# Fitting a nanobody to a hydrogenase iron-sulfur subunit

The surface this nanobody covers is a patch of helices and neighboring loops, where leucines and valines lie among polar and charged side chains. It belongs to our target, a bacterial hydrogenase iron-sulfur subunit. All structures and outcomes here are computational predictions, untested by experiment.

Target sequence: MSGTFKPDVTAFCCRYAVYNFAEDPGGLAEAGFPEGVKVEQVSCSGRVDVVRLLKALEAGADGVYVVGCEEEKCHNVAGSQRAKKRAEYIKDVLLQLGMEPERIEMFFMSRGDEARFIEMAREMIGKVKALGPSPLRGK

Starting nanobody: QVQLQESGGGLVQAGGSLRLSCAASGSISDDTLVGWYRQAPGKQREFVAISFSELTNYAGSVKGRFTISRDNAKNTVYLQMNSLEPEDTAVYYCNVKSETGEYWGQGTQVTVSA

Folding the sequences together gives this model.
């Protein structure tokens, strides 16, 4: 059917924040984690650099987001702040490239907050559905 | 730390062409965001062209007349400027953005006479 769009989203998630539930994809699906989100755990959100985020988009991801610890309660506050600044920078880059800045997001959560983790994924899927497929798909 | 040096500017009559070059002291790859900006006297610096991987975008005023390209083996970015108009008169700056920072050249003057 034309117009059926299945989002392809990559999430770079701080292992400290998402540890227990990110290793149980079956349990996440039962709790309502949306299809179309590939979770990649990272040791620190501050290690997800500009190039890695842009490469995910270049590879055809329709959206990319980073999950870090909450700023005031973060196990690695400096790392989450660096990731936030990189996301803001990439939004400007996307705008200059003629792409929607909403294809990149930075989210924060408390360690182990599964409901928040699912909410972020649903929010990002919703944004990507409204935007449509990335112009880099199939390139 | 990347150093950028523009060249190829000069005086040209309206309707003419120029090709600007930007030599980078560091490696340029498909993962390097490269661009051209310009500043006319008394105006703010404005966007001209940008390239990342196979994506390009241009300011509306130059679309169809200017082409950004790069030669990664030579660490060089180009701006081919065709059908030049007096309104294109400006100092043109090369810009490179990477994971380590944002870098600008010193600029090259382009003057288009009527």
């Amino acid at each position: 059917m034309s117009g059926t769009f299945k989002p392809d989203v990559t999430a770079f998630c701080c292992r400290y924040a998402v540890y227990n539930f990110a290793e149980d994809p079956g349990g996440l699906a039962e709790a309502g984690f949306p299809e179309g989100v590939k979770v990649e755990q990272v040791s620190c959100s501050g290690r997800v650099d500009v190039v890695r985020l842009l490469k995910a988009l270049e590879a055809g991801a329709d959206g990319v987001y980073v999950v870090g610890c909450e700023e005031e309660k973060c196990h690695n506050v400096a790392g989450s702040q660096r990731a936030k600044k990189r996301a803001e920078y990439i939004k400007d880059v996307l705008l200059q490239l003629g792409m929607e800045p909403e294809r990149i997001e930075m989210f924060f959560m408390s360690r182990g907050d599964e409901a928040r983790f699912i909410e972020m994924a649903r929010e990002m899927i919703g944004k990507v559905k409204a935007l449509g497929p990335s112009p880099l798909r199939g390139k | 730390q990347v150093q950028l040096q523009e060249s190829g500017g000069g005086l040209v009559q309206a309707g003419g062409s120029l090709r600007l070059s930007c030599a980078a002291s560091g490696s340029i790859s498909d993962d390097t965001l490269v661009g051209w900006y310009r500043q006319a006297p008394g105006k703010q610096r404005e966007f001209v062209a940008i390239s990342f991987s196979e994506l390009t975008n241009y300011a509306g005023s130059v679309k169809g007349r200017f082409t950004i390209s790069r030669d990664n083996a030579k660490n060089t970015v180009y701006l081919q400027m065709n059908s030049l108009e007096p309104e294109d008169t400006a100092v043109y700056y090369c810009n490179v953005k990477s994971e380590t920072g944002e870098y600008w050249g010193q600029g090259t003057q382009v003057t288009v006479s009527a």

Residues are numbered sequentially along each chain, not by an antibody scheme. Mutations always belong to the binder, and each candidate is compared with its parent sequence, the best design so far.

## I50L/L55Y

Q: In the binder's CDR2, I50 rests against target Q96 and L97, and L55 against target L97, M99 and L136. What do leucine and tyrosine do here?

A: They bring a large predicted loss, leaving no reliable binding pose. The new shapes may fit poorly around target L97, but neither mutation is tested alone.

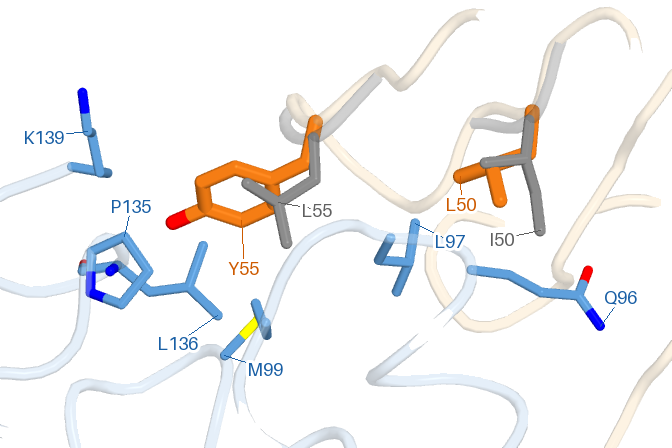
I50L/L55Y overlaid on the parent's pose near target Q96, L97, M99 and L136, with old side chains gray, new ones orange and target residues blue. Only one of the repeated predictions is pictured each time, with dashes for its possible hydrogen bonds; some don't hold up in repeat predictions, and the text doesn't count them.

## F52S

Q: The binder's F52, also in CDR2, lies against target L54 and L97. Can serine take its place?

A: This candidate ranks far worse and cannot be placed with confidence. A small, polar serine probably leaves both leucines uncovered.

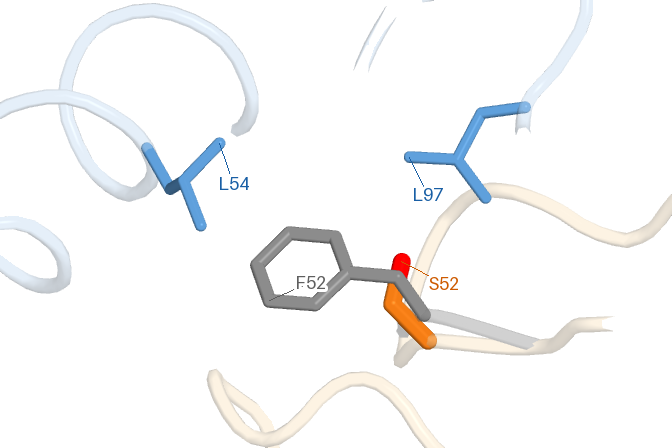
F52S overlaid on the parent's pose beside target L54 and L97.

## F52K/S53R

Q: Next to F52 and its leucine contacts, binder S53 hydrogen-bonds to target E58. What if both positions become positively charged?

A: The pair is predicted to impair binding severely, and no dependable pose emerges. Any attraction to target E58 may be outweighed by putting lysine against hydrophobic surface.

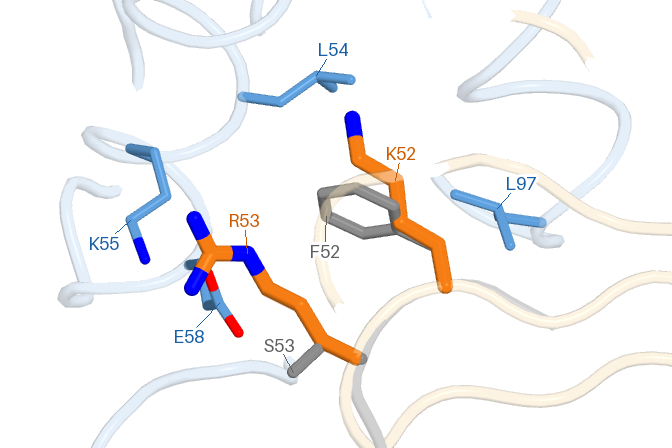
F52K/S53R overlaid on the parent's pose near target L54, E58 and L97.

## F52E/L55V

Q: Binder F52 and L55 both touch target L97. How do glutamate and a shorter valine fare?

A: They underperform badly in silico, with the docking left uncertain. Burying a charge and trimming hydrophobic surface could both contribute.

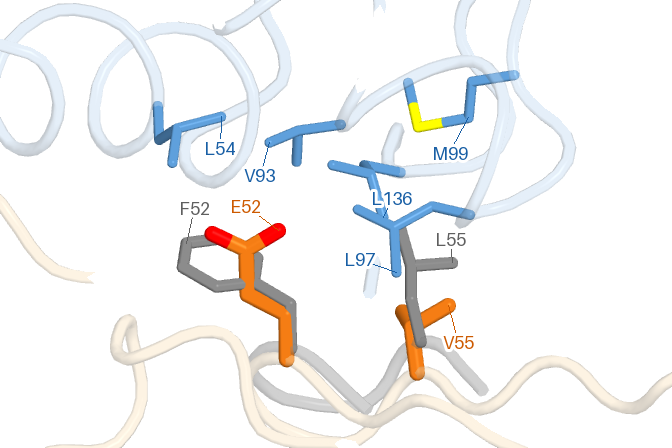
F52E/L55V overlaid on the parent's pose near target L54, L97, M99 and L136.

## S51P/L55I

Q: In CDR2, S51 only grazes target L97, while binder L55 meets target L97, M99 and L136. What happens with proline and isoleucine?

A: The result is a large predicted loss, without a trustworthy pose. Proline might distort the CDR2 backbone, though this pair cannot separate the two effects.

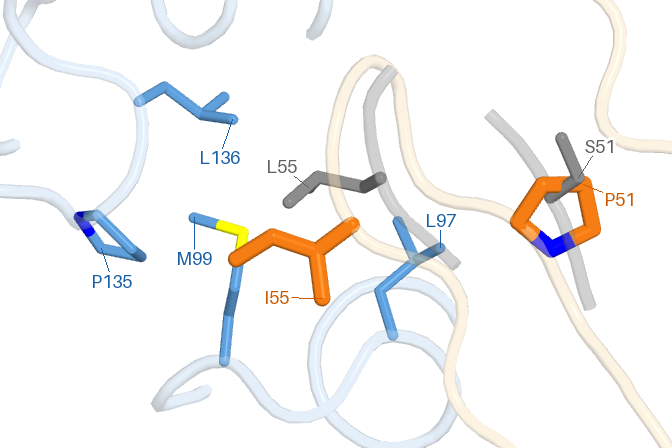
S51P/L55I overlaid on the parent's pose near target L97, M99 and L136.

## D31T/E54Y

Q: CDR1's D31 forms a salt bridge with target K55, while CDR2's E54 has no steady partner. What comes of replacing both acids?

A: The change is predicted to improve binding, and this candidate becomes the parent sequence. Binder T31 contacts target V50, V51 and L54, and its backbone hydrogen-bonds to target Y89. Binder Y54 leans on target E58. Added hydrophobic contact may help, as may removing a negative charge near that glutamate.

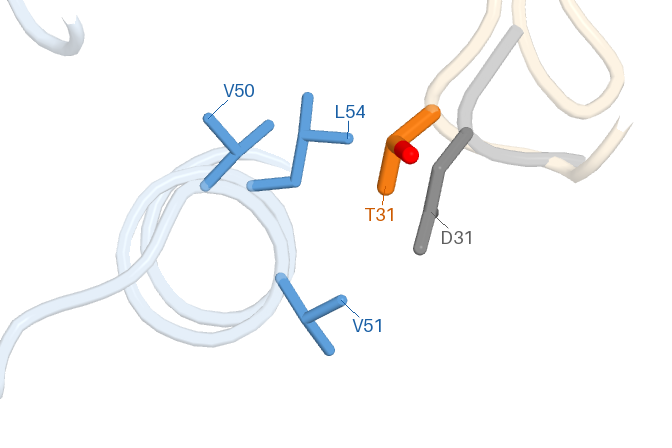
D31T beside target V50, V51 and L54, with the old binder overlaid on the new pose.

## F52T

Q: Binder F52 now touches target L54, Y89, V93 and L97. How does threonine compare?

A: It ranks worse. Of those partners, T52 keeps only L54, and binder S53 and N57 lose their hydrogen bonds to the target. Despite new contacts elsewhere, threonine seems too short to replace the ring.

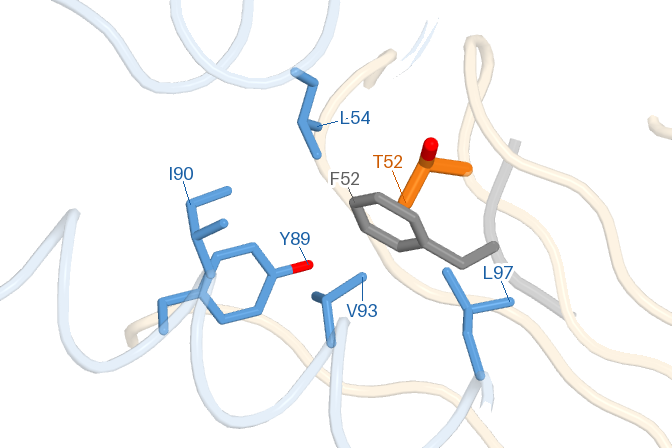
F52T among target L54, Y89, V93 and L97.

## L55I

Q: Binder L55 sits against target L97 and L136. What does isoleucine do without the accompanying proline?

A: It delivers a large predicted gain and is carried forward. The pose shifts: I55 touches target L136, binder L33 reaches target L97, and framework Y37 packs against target Q96. Binder T31 gives up target V50, V51 and Y89 for K55. Branching nearer the backbone may seat the whole binder better. The S51P/L55I loss therefore probably reflects the proline or the different parent sequence.

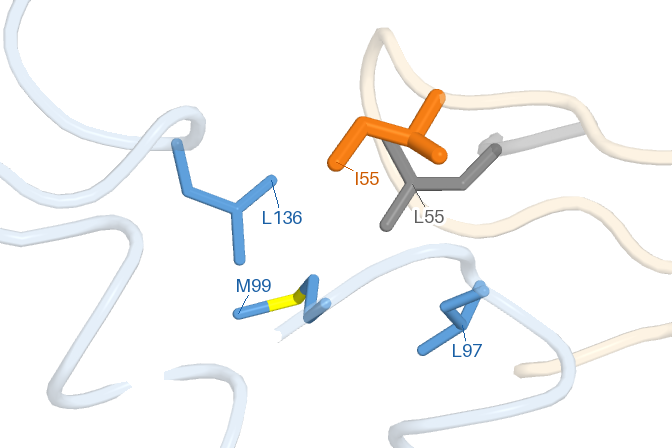
L55I beside target L97, M99 and L136.

## K97V/E102H

Q: In CDR3, K97 lies against target Y89, and E102 hydrogen-bonds to that same tyrosine. What do valine and histidine change?

A: This candidate outperforms the parent sequence in silico and replaces it. Binder V97 nestles against target V50, V51 and L54, while H102 keeps the hydrogen bond and adds packing against Y89. Valine plausibly suits this greasy patch, but either mutation could account for the gain.

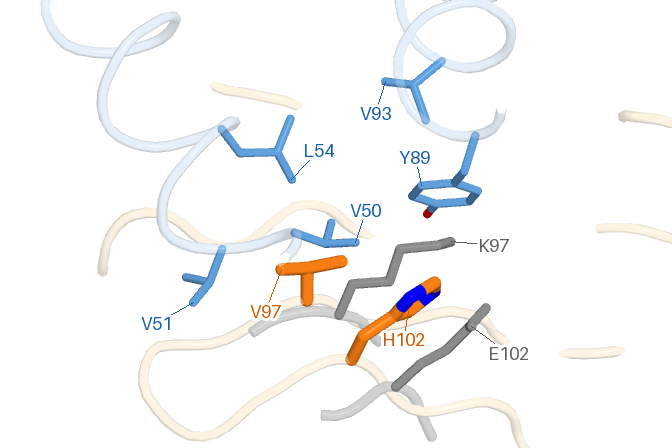
K97V/E102H near target V50, V51, L54 and Y89.

## L33I/S98T

Q: CDR1's L33 contacts target L54, Y89 and V93, and CDR3's S98 brushes target V51. How do two beta-branched replacements fare?

A: They rank far worse. Binder I33 loses target Y89, T98 makes little contact, and binder E99 loses its salt bridge to target K55. The new branching may disturb how the loops sit.

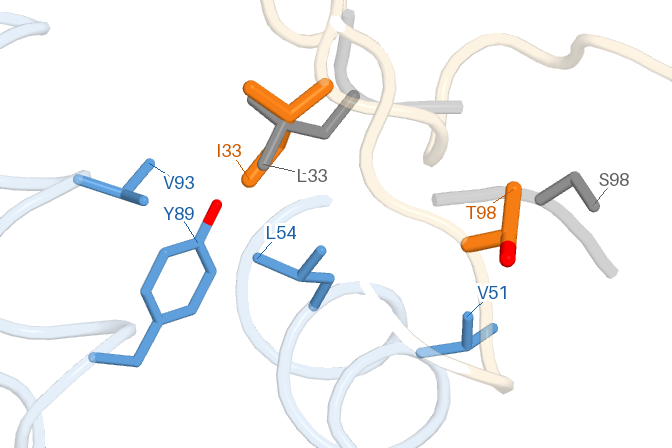
L33I/S98T near target V51, L54, Y89 and V93.

## Y54M/N57L

Q: Binder Y54 now touches target L136 and K139 and hydrogen-bonds to the target backbone at P135. CDR2's N57 bonds to the backbone of target Q96. Can methionine and leucine stand in?

A: A large predicted loss follows, with no convincing pose. Neither new side chain can donate those hydrogen bonds, which is a likely cause.

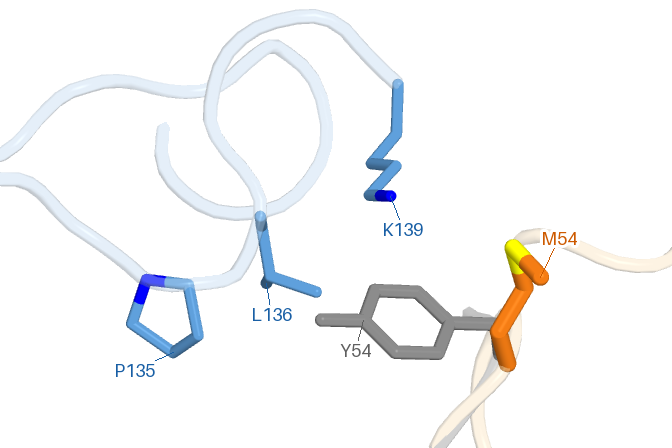
Y54M overlaid on the parent's pose beside target P135, L136 and K139.

## S53I/N57S

Q: Binder S53 skims target E58 and L136, while N57 holds the backbone of target Q96. What if the first grows and the second shrinks?

A: The candidate underperforms by a wide margin in silico. Yet I53 packs against both target neighbors, and S57 keeps the hydrogen bond. Binder L33 and I50 lose target Y89 and V93, respectively, but the contacts do not clearly explain so large a drop.

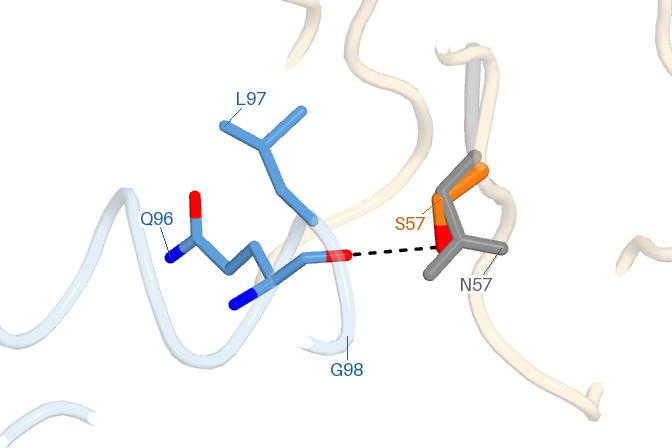
N57S beside target Q96, L97 and G98.

## F52Y/E99L

Q: Binder F52 contacts target L54, E58, L97 and L136, and CDR3's E99 pairs with target K55. What follows from adding a hydroxyl and removing a charge?

A: Together they are predicted to impair binding. Y52 hydrogen-bonds to target E58 and L99 meets target V51 and R52, but the salt bridge disappears. Binder L33 and N95 also let go of target Y89, and these losses may outweigh the additions.

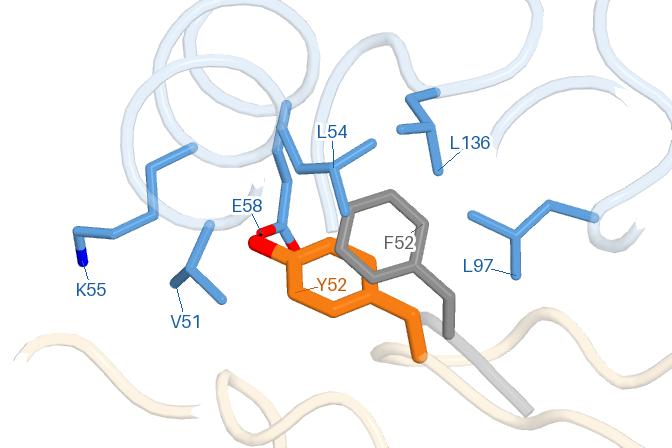
F52Y among target L54, E58, L97 and L136.

## F52Y/S98G

Q: What if the same tyrosine replaces F52 against the target's leucines, while glycine replaces binder S98, which scarcely reaches target V51?

A: This pair also ranks worse. Y52 keeps the ring's contacts and bonds to the backbone of target L54, but binder L33, I50 and V97 lose some hydrophobic packing. The shared hydroxyl is a suspect, although neither candidate isolates it.

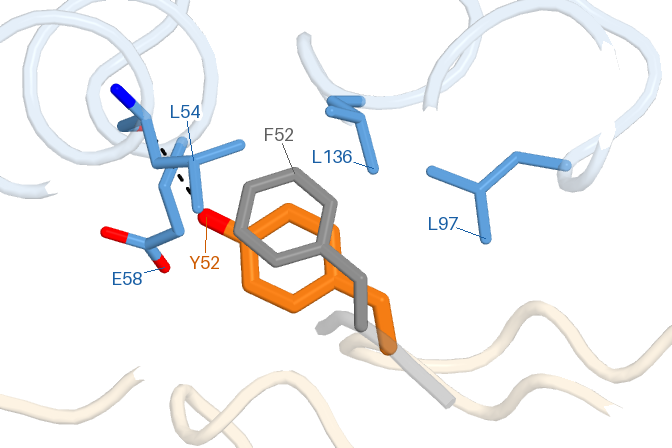
F52Y beside target L54, E58, L97 and L136.

## D30E/S53Y

Q: CDR1's D30 has no lasting target contact, and binder S53 lightly touches target E58 and L136. How do larger side chains fare?

A: They produce a predicted loss. E30 remains unengaged, while Y53 contacts target L54 and hydrogen-bonds to target E58. The pose shifts, perhaps to make room for the ring, and binder L33 loses target L54 and Y89.

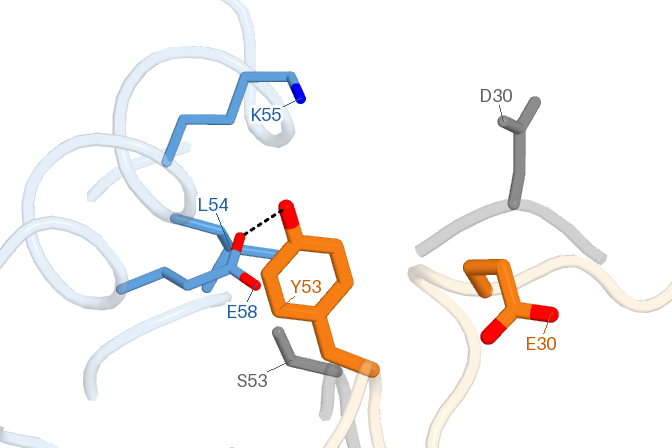
D30E/S53Y with target L54, K55 and E58, and the old binder overlaid on the new pose.

## N57H/S98F

Q: Binder N57 bonds to the backbone of target Q96, and S98 sits at the edge of target V51. What happens with rings at both positions?

A: The candidate ranks far worse, and its placement is uncertain. Histidine may disrupt the hydrogen bond, or phenylalanine may crowd CDR3.

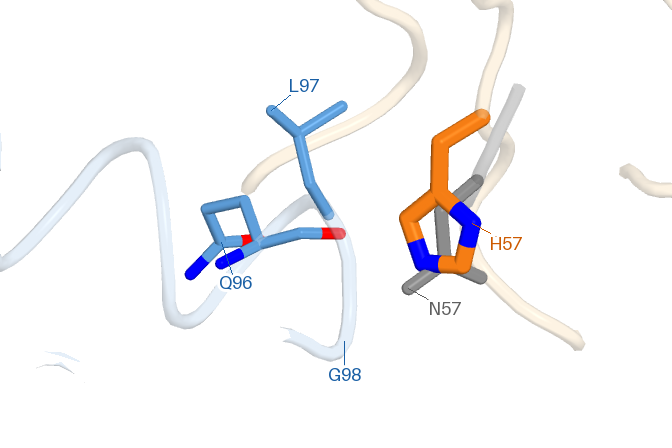
N57H beside target Q96, L97 and G98.

## I55F

Q: In the current parent sequence, I55 touches target L97 and L136. How does phenylalanine compare?

A: It is predicted to impair binding sharply. F55 contacts target P135 and L136 but leaves L97, and binder L33 loses target Y89. The ring appears too bulky for isoleucine's spot.

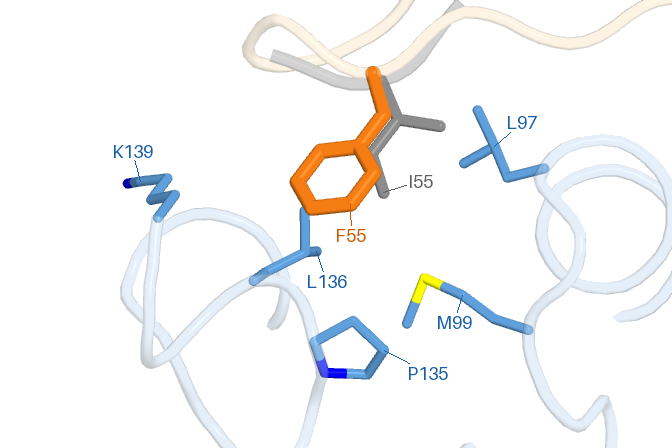
I55F near target L97, P135 and L136.

## F52M/S98N

Q: Binder F52 spans target L54, E58, L97 and L136, while S98 grazes target V51. What do methionine and asparagine offer?

A: They underperform in silico. M52 retains only target E58 and L97, and N98 stays peripheral. A flexible chain probably covers this surface less well than a flat ring.

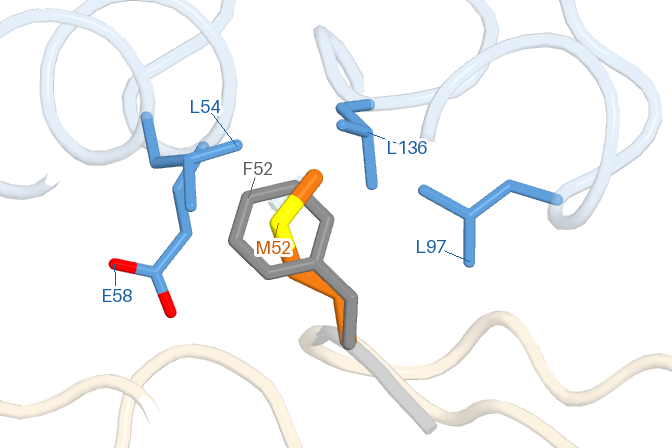
F52M among target L54, E58, L97 and L136.

## The design with D31T/E54Y/L55I/K97V/E102H

The best design overall carries these five mutations. It ranks far better than the starting nanobody and has a confidently predicted interface.

Final sequence: QVQLQESGGGLVQAGGSLRLSCAASGSISDTTLVGWYRQAPGKQREFVAISFSYITNYAGSVKGRFTISRDNAKNTVYLQMNSLEPEDTAVYYCNVVSETGHYWGQGTQVTVSA

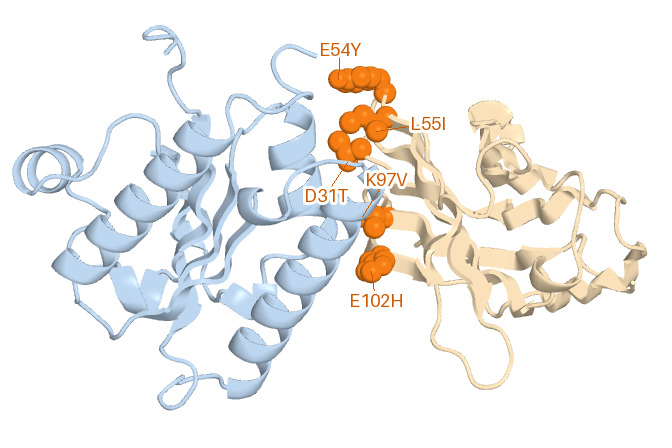
The final complex, with the target pale blue, the binder pale orange and side chains that differ from the start as orange spheres.

## What this target wants

The predictions favor a closely fitted hydrophobic center. Binder L33, I50, F52 and I55 together cover target L54, V93, L97 and L136, while binder V97 extends the coverage to target V50 and V51. Single mutations give the clearest support to phenylalanine at binder position 52 and isoleucine at 55.

Around that center, the favored design makes specific polar contacts, though their individual contributions are untested. Binder Y54 and N57 hydrogen-bond to the target backbone, and N95 and H102 to target Y89. Binder E99 pairs with target K55, and framework Y37 and F47 engage target Q96.

The predictions argue against small or charged residues at binder position 52, aromatic rings at 55, and new edge contacts that come at the expense of central packing.